Substitutions in an antibody Fv modelled against XisI

The target was the XisI protein from Nostocales, with the sequence: MDKLEKYRQIIVSIVEKHAKYKPSHGRIEALSICDQESDNYLLMDTGWDKTGRVHAVVFHVRIIDSKIYIEWDGTERGITTHIGT

The starting antibody Fv had the sequence: VH: QVQLPESGPRLVKPSETLSLTCSVSGEYIFHSLFIWTWIRQHPGKGLEWIGNIDYSGSTNYSPSLKTRLTISIDTSKNQFYLRLNSATAADTAVYYCARELVLKSGGFSPLTFIDVWGQGTTVTVSS VL: DIVMTQSPLSLPVTPGEPASISCRSSQSLLNSDGDNELDWYLQKPGQSPQLLIYLELIYNSGVPDRFSGSGSGTYFTLKISRVEAEDVGVYYCMQSLQLPPTFGQGTKVEIK

Structure prediction before any mutation:
Amino acid sequence: MDKLEKYRQIIVSIVEKHAKYKPSHGRIEALSICDQESDNYLLMDTGWDKTGRVHAVVFHVRIIDSKIYIEWDGTERGITTHIGT
Amino acid sequence: QVQLPESGPRLVKPSETLSLTCSVSGEYIFHSLFIWTWIRQHPGKGLEWIGNIDYSGSTNYSPSLKTRLTISIDTSKNQFYLRLNSATAADTAVYYCARELVLKSGGFSPLTFIDVWGQGTTVTVSS
Amino acid sequence: DIVMTQSPLSLPVTPGEPASISCRSSQSLLNSDGDNELDWYLQKPGQSPQLLIYLELIYNSGVPDRFSGSGSGTYFTLKISRVEAEDVGVYYCMQSLQLPPTFGQGTKVEIK
């Protein structure tokens, strides 16, 4: 098994396993999204808690040109220190 | 979207306890994919891993700090904590909370790395 | 503890030229699955460290493809094919094979 395919299998397994294991958080559901055609693998939390609507990407990985990228909200990448956060 | 602000006293007297809080926002701390981590950076020096804690409260500590170190987690507050007893000047550093991503699947060794870092908070141990 | 030794500690560069940073471990970082458990982090001026590359294969989002890692066992290299002004900062390697994870002492890359 080549190294990239090994990690593809690990990523799919983790996303699917985590969606099945869910700590109790009111009406929050975990959604696993594995699209091997585009090589996009996501875990999302969706639903409602006591503060309102929950709709968040917990984990997002892409495979592009034989490299694995850990994706997250780009507006938070490289966040500098600031007071009052 | 995930943020890991550190908070706590910036000045600690020698022999007292250094206490910090990491307030996780943008996601729930109660996830098995992640391990919550403390790392420090000494003045003019490199980085030192302190320890981590998972959502169940299971911890790993740096052997050099283990006898003085407590890391704890409160999933209801979405926070995890650092306590370092008997502080000395050698504990002066910038302290980061961080998130370790765990790639664990049956039949393979668990792989972990630090994918999100807090902004850091400076703690000075001085009389 | 596994000791991580970086070279050079200071690396002045001219924009557009290649740069290479090495990291040596006091023992092999190869795990039982054949993976070298070595990471690269960048701390830009005034910022927290951020992941660049894990296991030569896993990249943080937005890391340009001019960055690449290579190596095996006890010797590892981070290469920047064409240095840009935004690449300045301190680069750290880290091993994650054994507790405690340990960092190299850092390589400061700056424009000369």
């Amino acid at each position: 098994m080549d190294k990239l395919e090994k990690y593809r299998q690990i990523i799919v397994s983790i996303v699917e396993k985590h969606a099945k294991y869910k700590p109790s958080h009111g009406r929050i559901e975990a959604l696993s999204i594995c699209d091997q055609e585009s090589d996009n693998y996501l875990l999302m939390d969706t639903g409602w808690d006591k503060t309102g609507r929950v709709h968040a990407v917990v984990f997002h990985v892409r495979i592009i040109d034989s490299k694995i990228y850990i994706e997250w909200d780009g507006t938070e990448r490289g966040i500098t220190t600031h007071i009052g956060t | 979207q995930v943020q890991l602000p550190e908070s706590g006293p910036r000045l600690v007297k020698p022999s007292e306890t250094l206490s910090l809080t990491c307030s996780v926002s943008g996601e729930y701390i109660f996830h098995s994919l992640f391990i919550w981590t403390w790392i420090r950076q000494h003045p003019g020096k490199g980085l030192e891993w302190i320890g981590n804690i998972d959502y169940s409260g299971s911890t790993n500590y740096s052997p050099s700090l283990k006898t003085r170190l407590t890391i704890s987690i409160d999933t209801s507050k979405n926070q995890f904590y650092l306590r370092l007893n008997s502080a000395t000047a050698a504990d002066t550093a910038v302290y980061y909370c961080a998130r370790e991503l765990v790639l664990k699947s049956g039949g393979f060794s668990p792989l972990t790395f630090i994918d999100v870092w807090g902004q850091g908070t400076t703690v000075t141990v001085s009389s | 503890d596994i000791v991580m030794t970086q070279s050079p500690l200071s690396l002045p560069v001219t924009p557009g030229e290649p740069a290479s940073i090495s990291c040596r471990s006091s023992q092999s970082l190869l795990n039982s699955d054949g993976d070298n458990e070595l990471d690269w982090y960048l701390q830009k001026p005034g910022q927290s460290p951020q992941l660049l590359i894990y296991l030569e294969l896993i990249y943080n989002s937005g890391v340009p493809d001019r960055f690449s890692g290579s190596g095996s066992g006890t010797y590892f290299t981070l290469k920047i094919s064409r240095v840009e002004a935004e690449d300045v900062g301190v680069y750290y390697c880290m091993q994650s094979l054994q507790l405690p994870p340990t960092f190299g002492q850092g390589t400061k890359v700056e424009i000369k």

Every structure and every change in binding described here was computed, and none was measured. Numbering runs sequentially along each chain, with H: and L: marking the antibody's heavy and light chains and target residues left unprefixed.

The first candidate combined L:I58V with L:S61F, and its predicted affinity fell below that of the starting design, which remained the template, the best design so far. L:Ile58 had rested against target Ile68 and Ile70, while L:Ser61 had hydrogen-bonded to Glu71 and, backbone to backbone, to Ile70. The candidate could not be placed reliably on the target. Either the shorter valine or the bulky phenylalanine, which lacks serine's hydroxyl, may have been responsible.

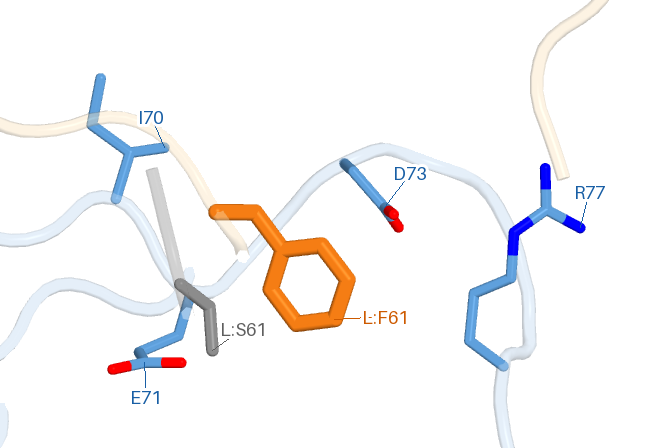
L:S61F is shown near target Ile70, Glu71, Asp73 and Arg77, with the old side chain gray, the new one orange and the target's residues blue. In every panel, a dashed line is a polar contact in that particular model; the description keeps to bonds found in a majority of the models.

With H:S105Y and L:Y59L, predicted affinity fell sharply. In the template, H:Ser105 touched Ile10 and hydrogen-bonded to Ser13 on a target helix, and L:Tyr59 lay against strand residues Lys67 and Tyr69. No dependable complex emerged, so crowding at the helix and loss of aromatic packing at the strand both remained possible explanations.

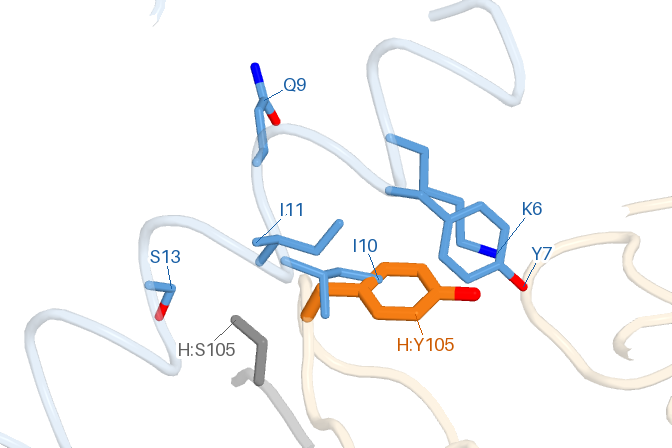
H:S105Y is overlaid on the template's pose beside target Gln9, Ile10 and Ser13.

The single substitution H:R99Y lowered predicted affinity. H:Arg99 had only grazed target Val58, and the candidate's position on the target was uncertain, so the contacts did not explain the loss.

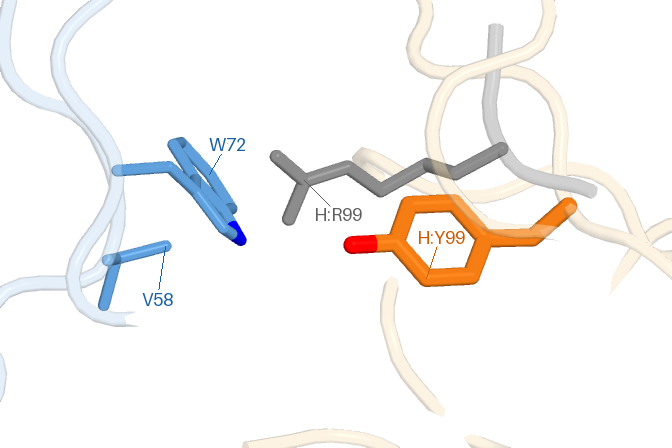
H:R99Y is shown with target Val58 and Trp72.

Predicted affinity rose with L:N60L, and this candidate became the template. In CDR-L2, L:Asn60 had made a hydrogen bond to target Trp72, whereas the leucine packed against the same residue. Tryptophan offers one polar NH but a broad nonpolar surface, and covering that surface was probably worth more than a hydrogen bond that water could also supply.

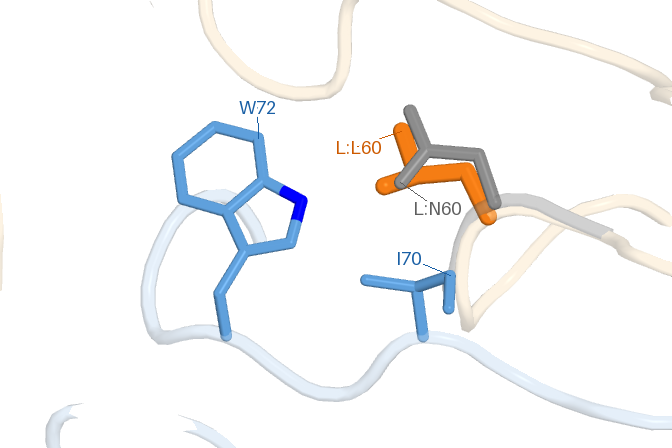
L:N60L is shown with target Ile70 and Trp72.

H:L103F left predicted affinity essentially unchanged and was not retained. H:Leu103, in CDR-H3, lay against target Ile14 and Phe59, and phenylalanine kept both contacts while also reaching Ile10. This hydrophobic patch seemed to accept a larger side chain without rewarding it.

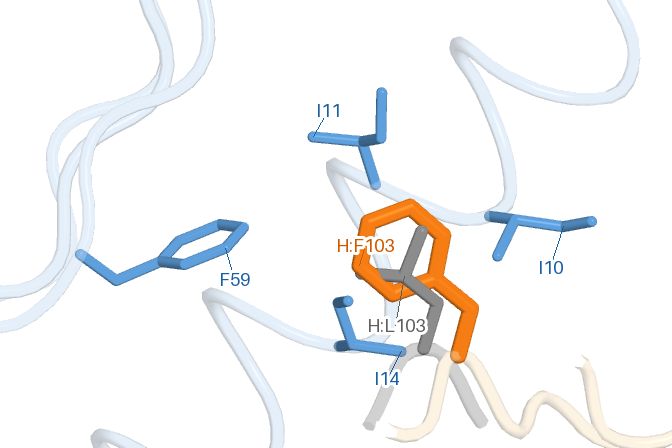
H:L103F is shown among target Ile10, Ile11, Ile14 and Phe59.

Pairing H:F113V with L:S61D brought a large fall in predicted affinity. H:Phe113 had covered target Ile70, and L:Ser61 had hydrogen-bonded to Glu71. Valine may have been too short to reach the former, and aspartate may have been repelled by the latter, but the candidate gave no trustworthy structure and the two effects could not be separated.

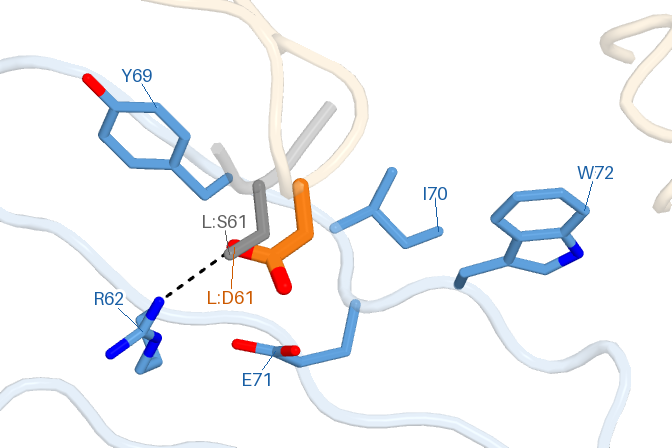
L:S61D is shown with target Arg62, Ile70, Glu71 and Trp72.

A candidate carrying H:L101W and H:S105N had lower predicted affinity than the template. Tryptophan preserved the contact that H:Leu101 had made with target Phe59. Asparagine stayed against Ile10 but lacked the serine's hydrogen bond to Ser13. The missing bond was not necessarily the cause, since both substitutions also added bulk where the antibody already met the target.

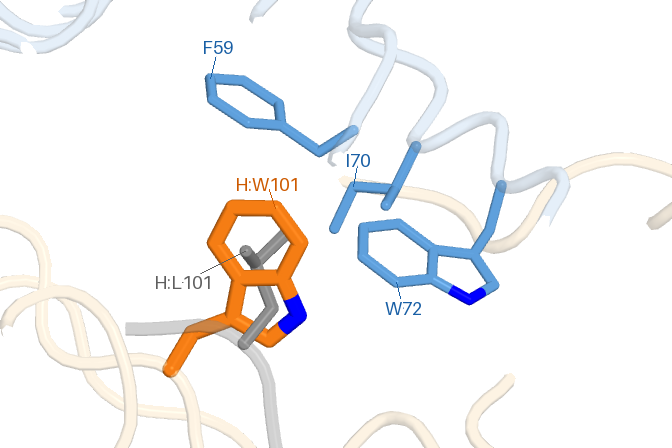
H:L101W is shown with target Phe59, Ile70 and Trp72.

Predicted affinity dropped steeply after H:L111Y. The leucine had packed against target Tyr7, but the tyrosine found no stable partner. Elsewhere in CDR-H3, H:Leu103 lost Ile14, and H:Ser105 lost both Ile10 and its hydrogen bond to Ser13. New packing of L:Asp35 and L:Ile58 against Tyr7 did not compensate. The larger, more polar ring probably shifted the loop away from the target helix.

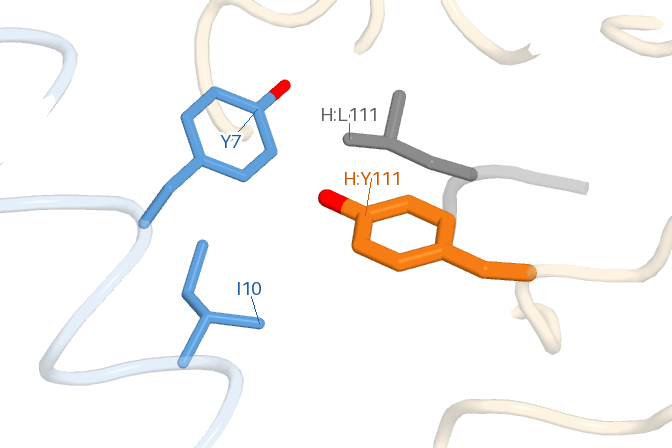
H:L111Y is shown with target Tyr7 and Ile10.

H:F34Y and L:I58N together reduced predicted affinity greatly. H:Phe34 had contacted target Val58, and L:Ile58 had contacted Ile68 and Ile70. Both substitutions put polar groups where nonpolar surfaces had met, which is costly if those groups shed water without finding a partner. This remained an inference, as the modelling did not settle on a binding arrangement.

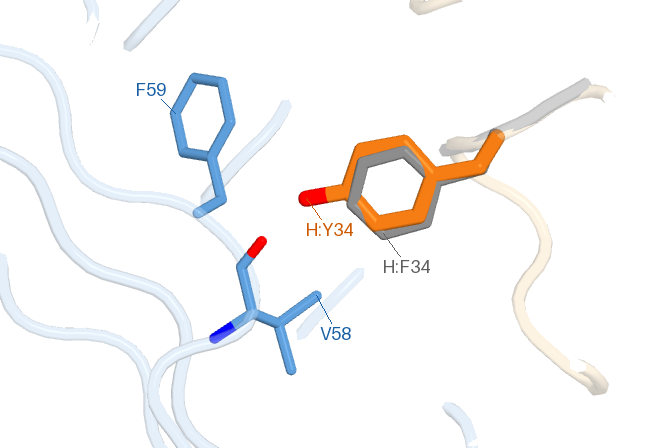
H:F34Y is overlaid on the template's pose beside target Val58 and Phe59.

With H:S32D, predicted affinity held level, and the template was kept. H:Ser32 made only marginal contact with target His18 in the template, whereas aspartate formed a hydrogen bond to it. The cost of stripping water from a carboxylate may have cancelled the value of that bond.

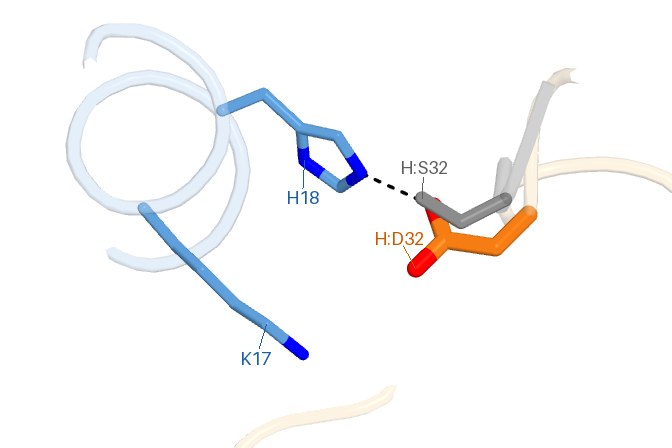
H:S32D is shown with target Lys17 and His18.

The combination of H:E27Y and H:K104V made no appreciable difference to predicted affinity and was set aside. H:Glu27 had scarcely reached target Val58, but tyrosine lay against Asp45, Ala56 and Val58 and hydrogen-bonded to Asp45. H:Val104, like the lysine before it, merely brushed Ile14. Meanwhile H:His31 lost its contact with Val58 and H:Leu33 its contact with Phe59, so CDR-H1 appeared to have traded one set of interactions for another.

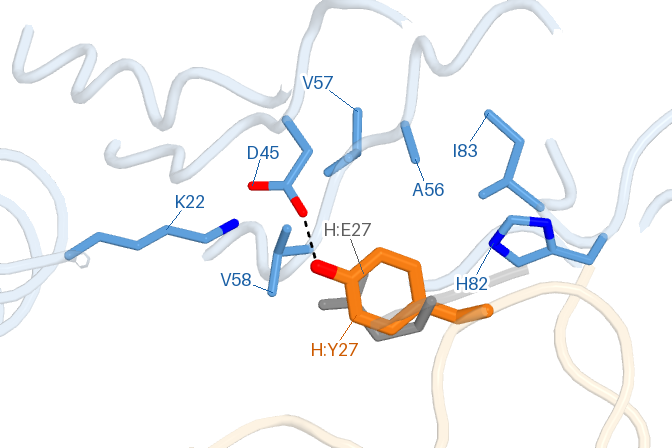
H:E27Y is shown with target Asp45, Ala56, Val57 and Val58.

When H:F30V was combined with L:Y59V, predicted affinity fell by a wide margin. H:Val30 packed against target Pro23 and His25, where phenylalanine had only skimmed Pro23, and L:Asp33 gained a salt bridge to Lys6. L:Val59 kept the backbone hydrogen bonds to Ile68 and Ile70 and the contact with Tyr69, but no longer reached Lys67. That loss suggested a role for the ring of L:Tyr59 beyond backbone pairing, although neither substitution was examined alone.

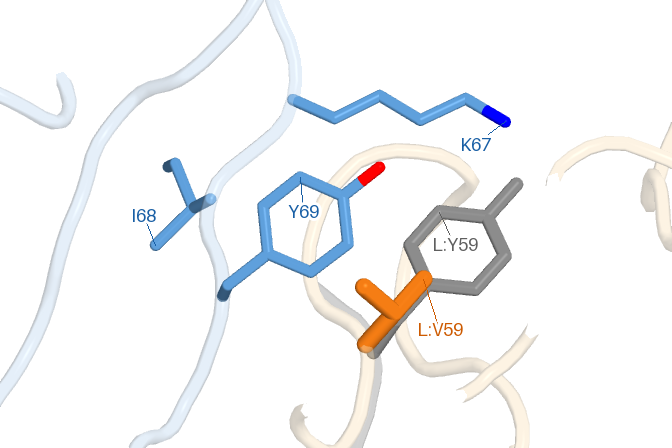
L:Y59V is shown with target Lys67, Ile68 and Tyr69.

H:L103V caused a steep fall in predicted affinity. The leucine had spanned target Ile14 and Phe59, and with valine no credible complex was obtained. Since phenylalanine had been tolerated here, the position probably required reach as well as hydrophobicity, and the short, beta-branched valine supplied only the latter.

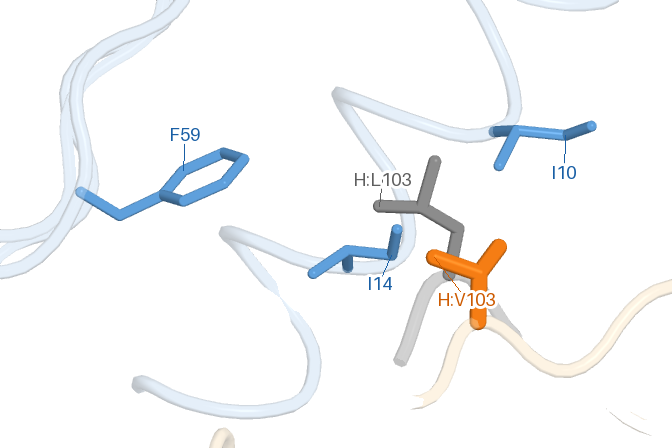
H:L103V is shown with target Ile10, Ile14 and Phe59.

The next candidate carried L:I58L and L:L60F, and predicted affinity declined. L:Phe60 lay against target Trp72, as the leucine had. L:Leu58 kept Ile68 but lost Ile70, and its neighbour L:Leu57 ceased to pack against Ile68, while L:Asp33 gained a backbone hydrogen bond to Lys6. The altered branching at L:58 may have loosened the fit along the strand, though the larger ring at L:60 could also have contributed.

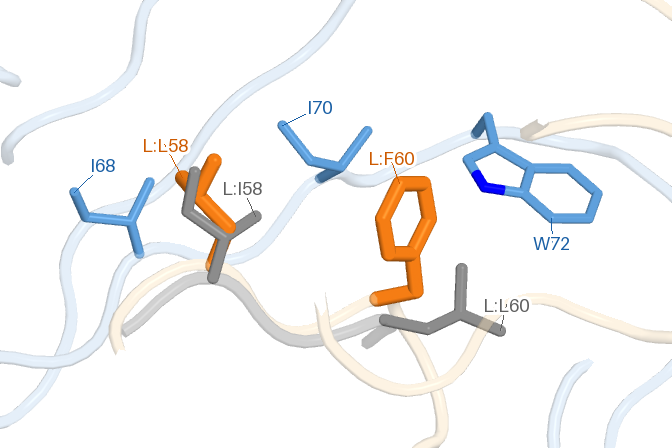
L:I58L and L:L60F are shown with target Ile68, Ile70 and Trp72.

Predicted affinity went down with H:F34M. Phenylalanine had rested on target Val58, whereas methionine made no lasting contact. In addition, H:Ser105 moved from Ile10 to Ile14, L:Leu57 lost its packing against Ile68, and L:Asp33 gained a backbone hydrogen bond to Lys6. A flexible side chain, although hydrophobic, seemed a poor replacement for the rigid, nonpolar ring.

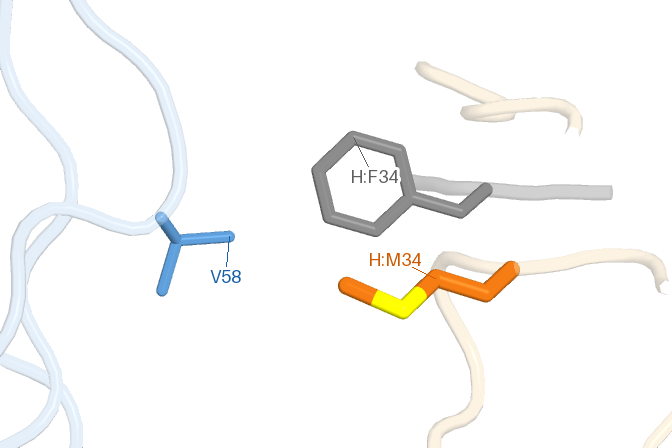
H:F34M is shown with target Val58.

H:H31R together with H:I114M raised predicted affinity, and both joined L:N60L in the template. H:His31 had lain against target Val58, and the arginine formed a salt bridge with Asp45, a partner suited to its long, positively charged side chain. Neither isoleucine nor methionine at H:114 was in steady contact with the target. The salt bridge was a plausible source of the gain, but an indirect effect of the methionine could not be excluded.

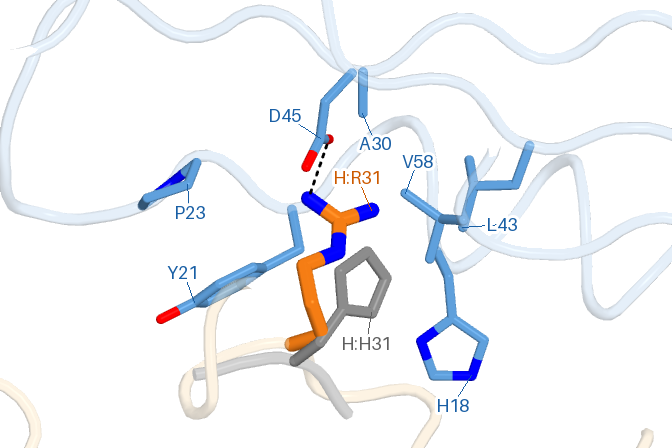
H:H31R is shown with target His18, Tyr21, Asp45 and Val58.

On introducing H:S105A and H:G106E, predicted affinity rose, and the pair was carried forward. Alanine kept the contact with target Ile10 while giving up the hydrogen bond to Ser13, and neither glycine nor glutamate at H:106 engaged the target consistently. Relative to the preceding template, H:Leu103 gained contact with Phe59 and H:Leu111 with Ile10, whereas H:Tyr28 lost Ile28 and H:Ser32 lost a hydrogen bond to His18. Either substitution may have helped CDR-H3 settle against the hydrophobic surface, and the bond to Ser13 appeared dispensable.

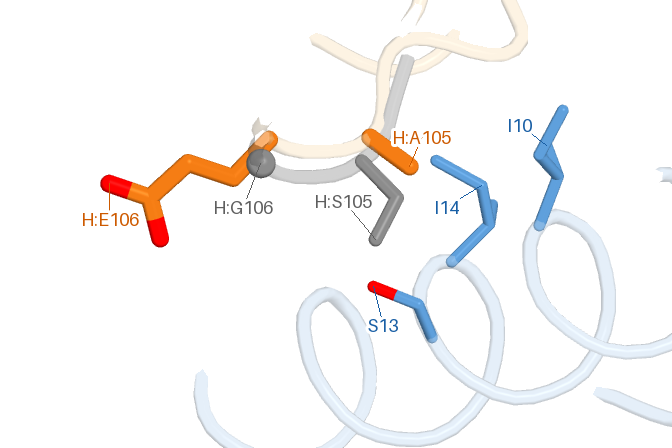
H:S105A and H:G106E are shown with target Ile10, Ser13 and Ile14.

Predicted affinity stayed about the same with H:S109P, which was not adopted. Neither serine nor proline made a persistent contact with the target. H:Leu111 lost its packing against Ile10, apparently at little net cost.

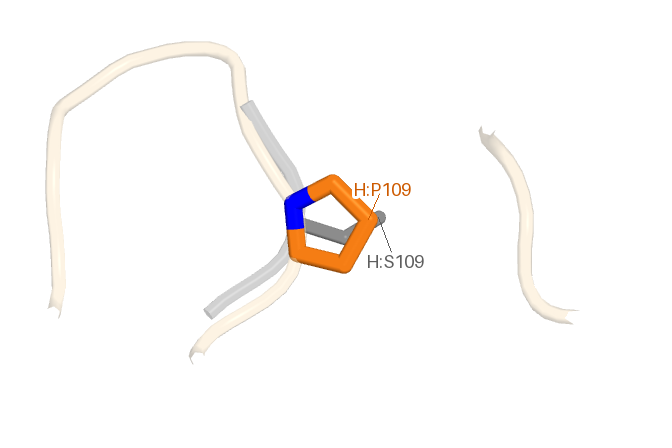
H:S109P is shown with no target residue near enough to be drawn.

The best design overall carried L:N60L, H:H31R, H:I114M, H:S105A and H:G106E. Its predicted affinity was far above that of the starting design, and its interface was modelled with moderate confidence.

Its sequence was: VH: QVQLPESGPRLVKPSETLSLTCSVSGEYIFRSLFIWTWIRQHPGKGLEWIGNIDYSGSTNYSPSLKTRLTISIDTSKNQFYLRLNSATAADTAVYYCARELVLKAEGFSPLTFMDVWGQGTTVTVSS VL: DIVMTQSPLSLPVTPGEPASISCRSSQSLLNSDGDNELDWYLQKPGQSPQLLIYLELIYLSGVPDRFSGSGSGTYFTLKISRVEAEDVGVYYCMQSLQLPPTFGQGTKVEIK

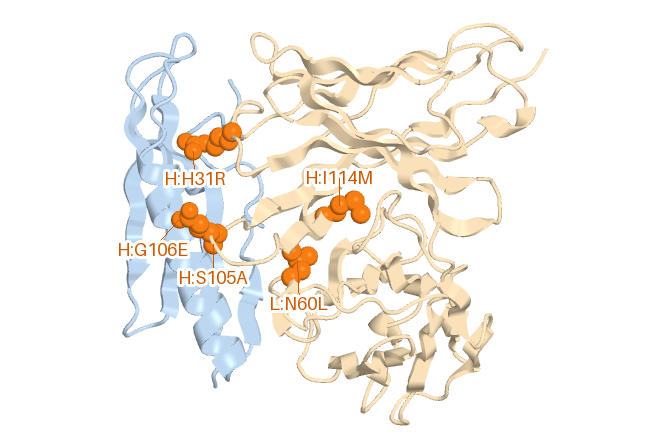
The whole final complex is shown with the target pale blue, the antibody pale orange and the side chains that differ from the start as orange spheres.

Taken together, the predictions favored a binder that paired with the target's strand and covered the adjoining hydrophobic surface. In CDR-L2, L:Leu57, L:Tyr59 and L:Ser61 made backbone hydrogen bonds to Ile68 and Ile70, and leucine was preferred to asparagine at L:60, against Trp72. Every candidate that replaced L:Ile58, L:Tyr59 or L:Ser61 lost predicted affinity, which argued for keeping an isoleucine, an aromatic ring and a small, neutral polar residue there, although these positions were only ever changed alongside another.

In the heavy chain, the predictions favored phenylalanine at H:34 against Val58, a hydrophobic residue with at least leucine's reach at H:103 against Ile14 and Phe59, and leucine at H:111 against Tyr7. Paired substitutions gave weaker support to leucine at H:101 against Phe59, a small residue at H:105 against Ile10 and phenylalanine at H:113 against Ile70. Complementary charges accompanied this packing in the final model, with H:Arg31 meeting Asp45, L:Asp35 meeting Lys3 and Lys6, and L:Asp65 meeting Lys67, though neither antibody aspartate was varied. The changes to avoid were shortening the central hydrophobic side chains, adding polar groups to them, and enlarging H:105 or L:61. An additional contact or hydrogen bond was not in itself enough to raise predicted affinity.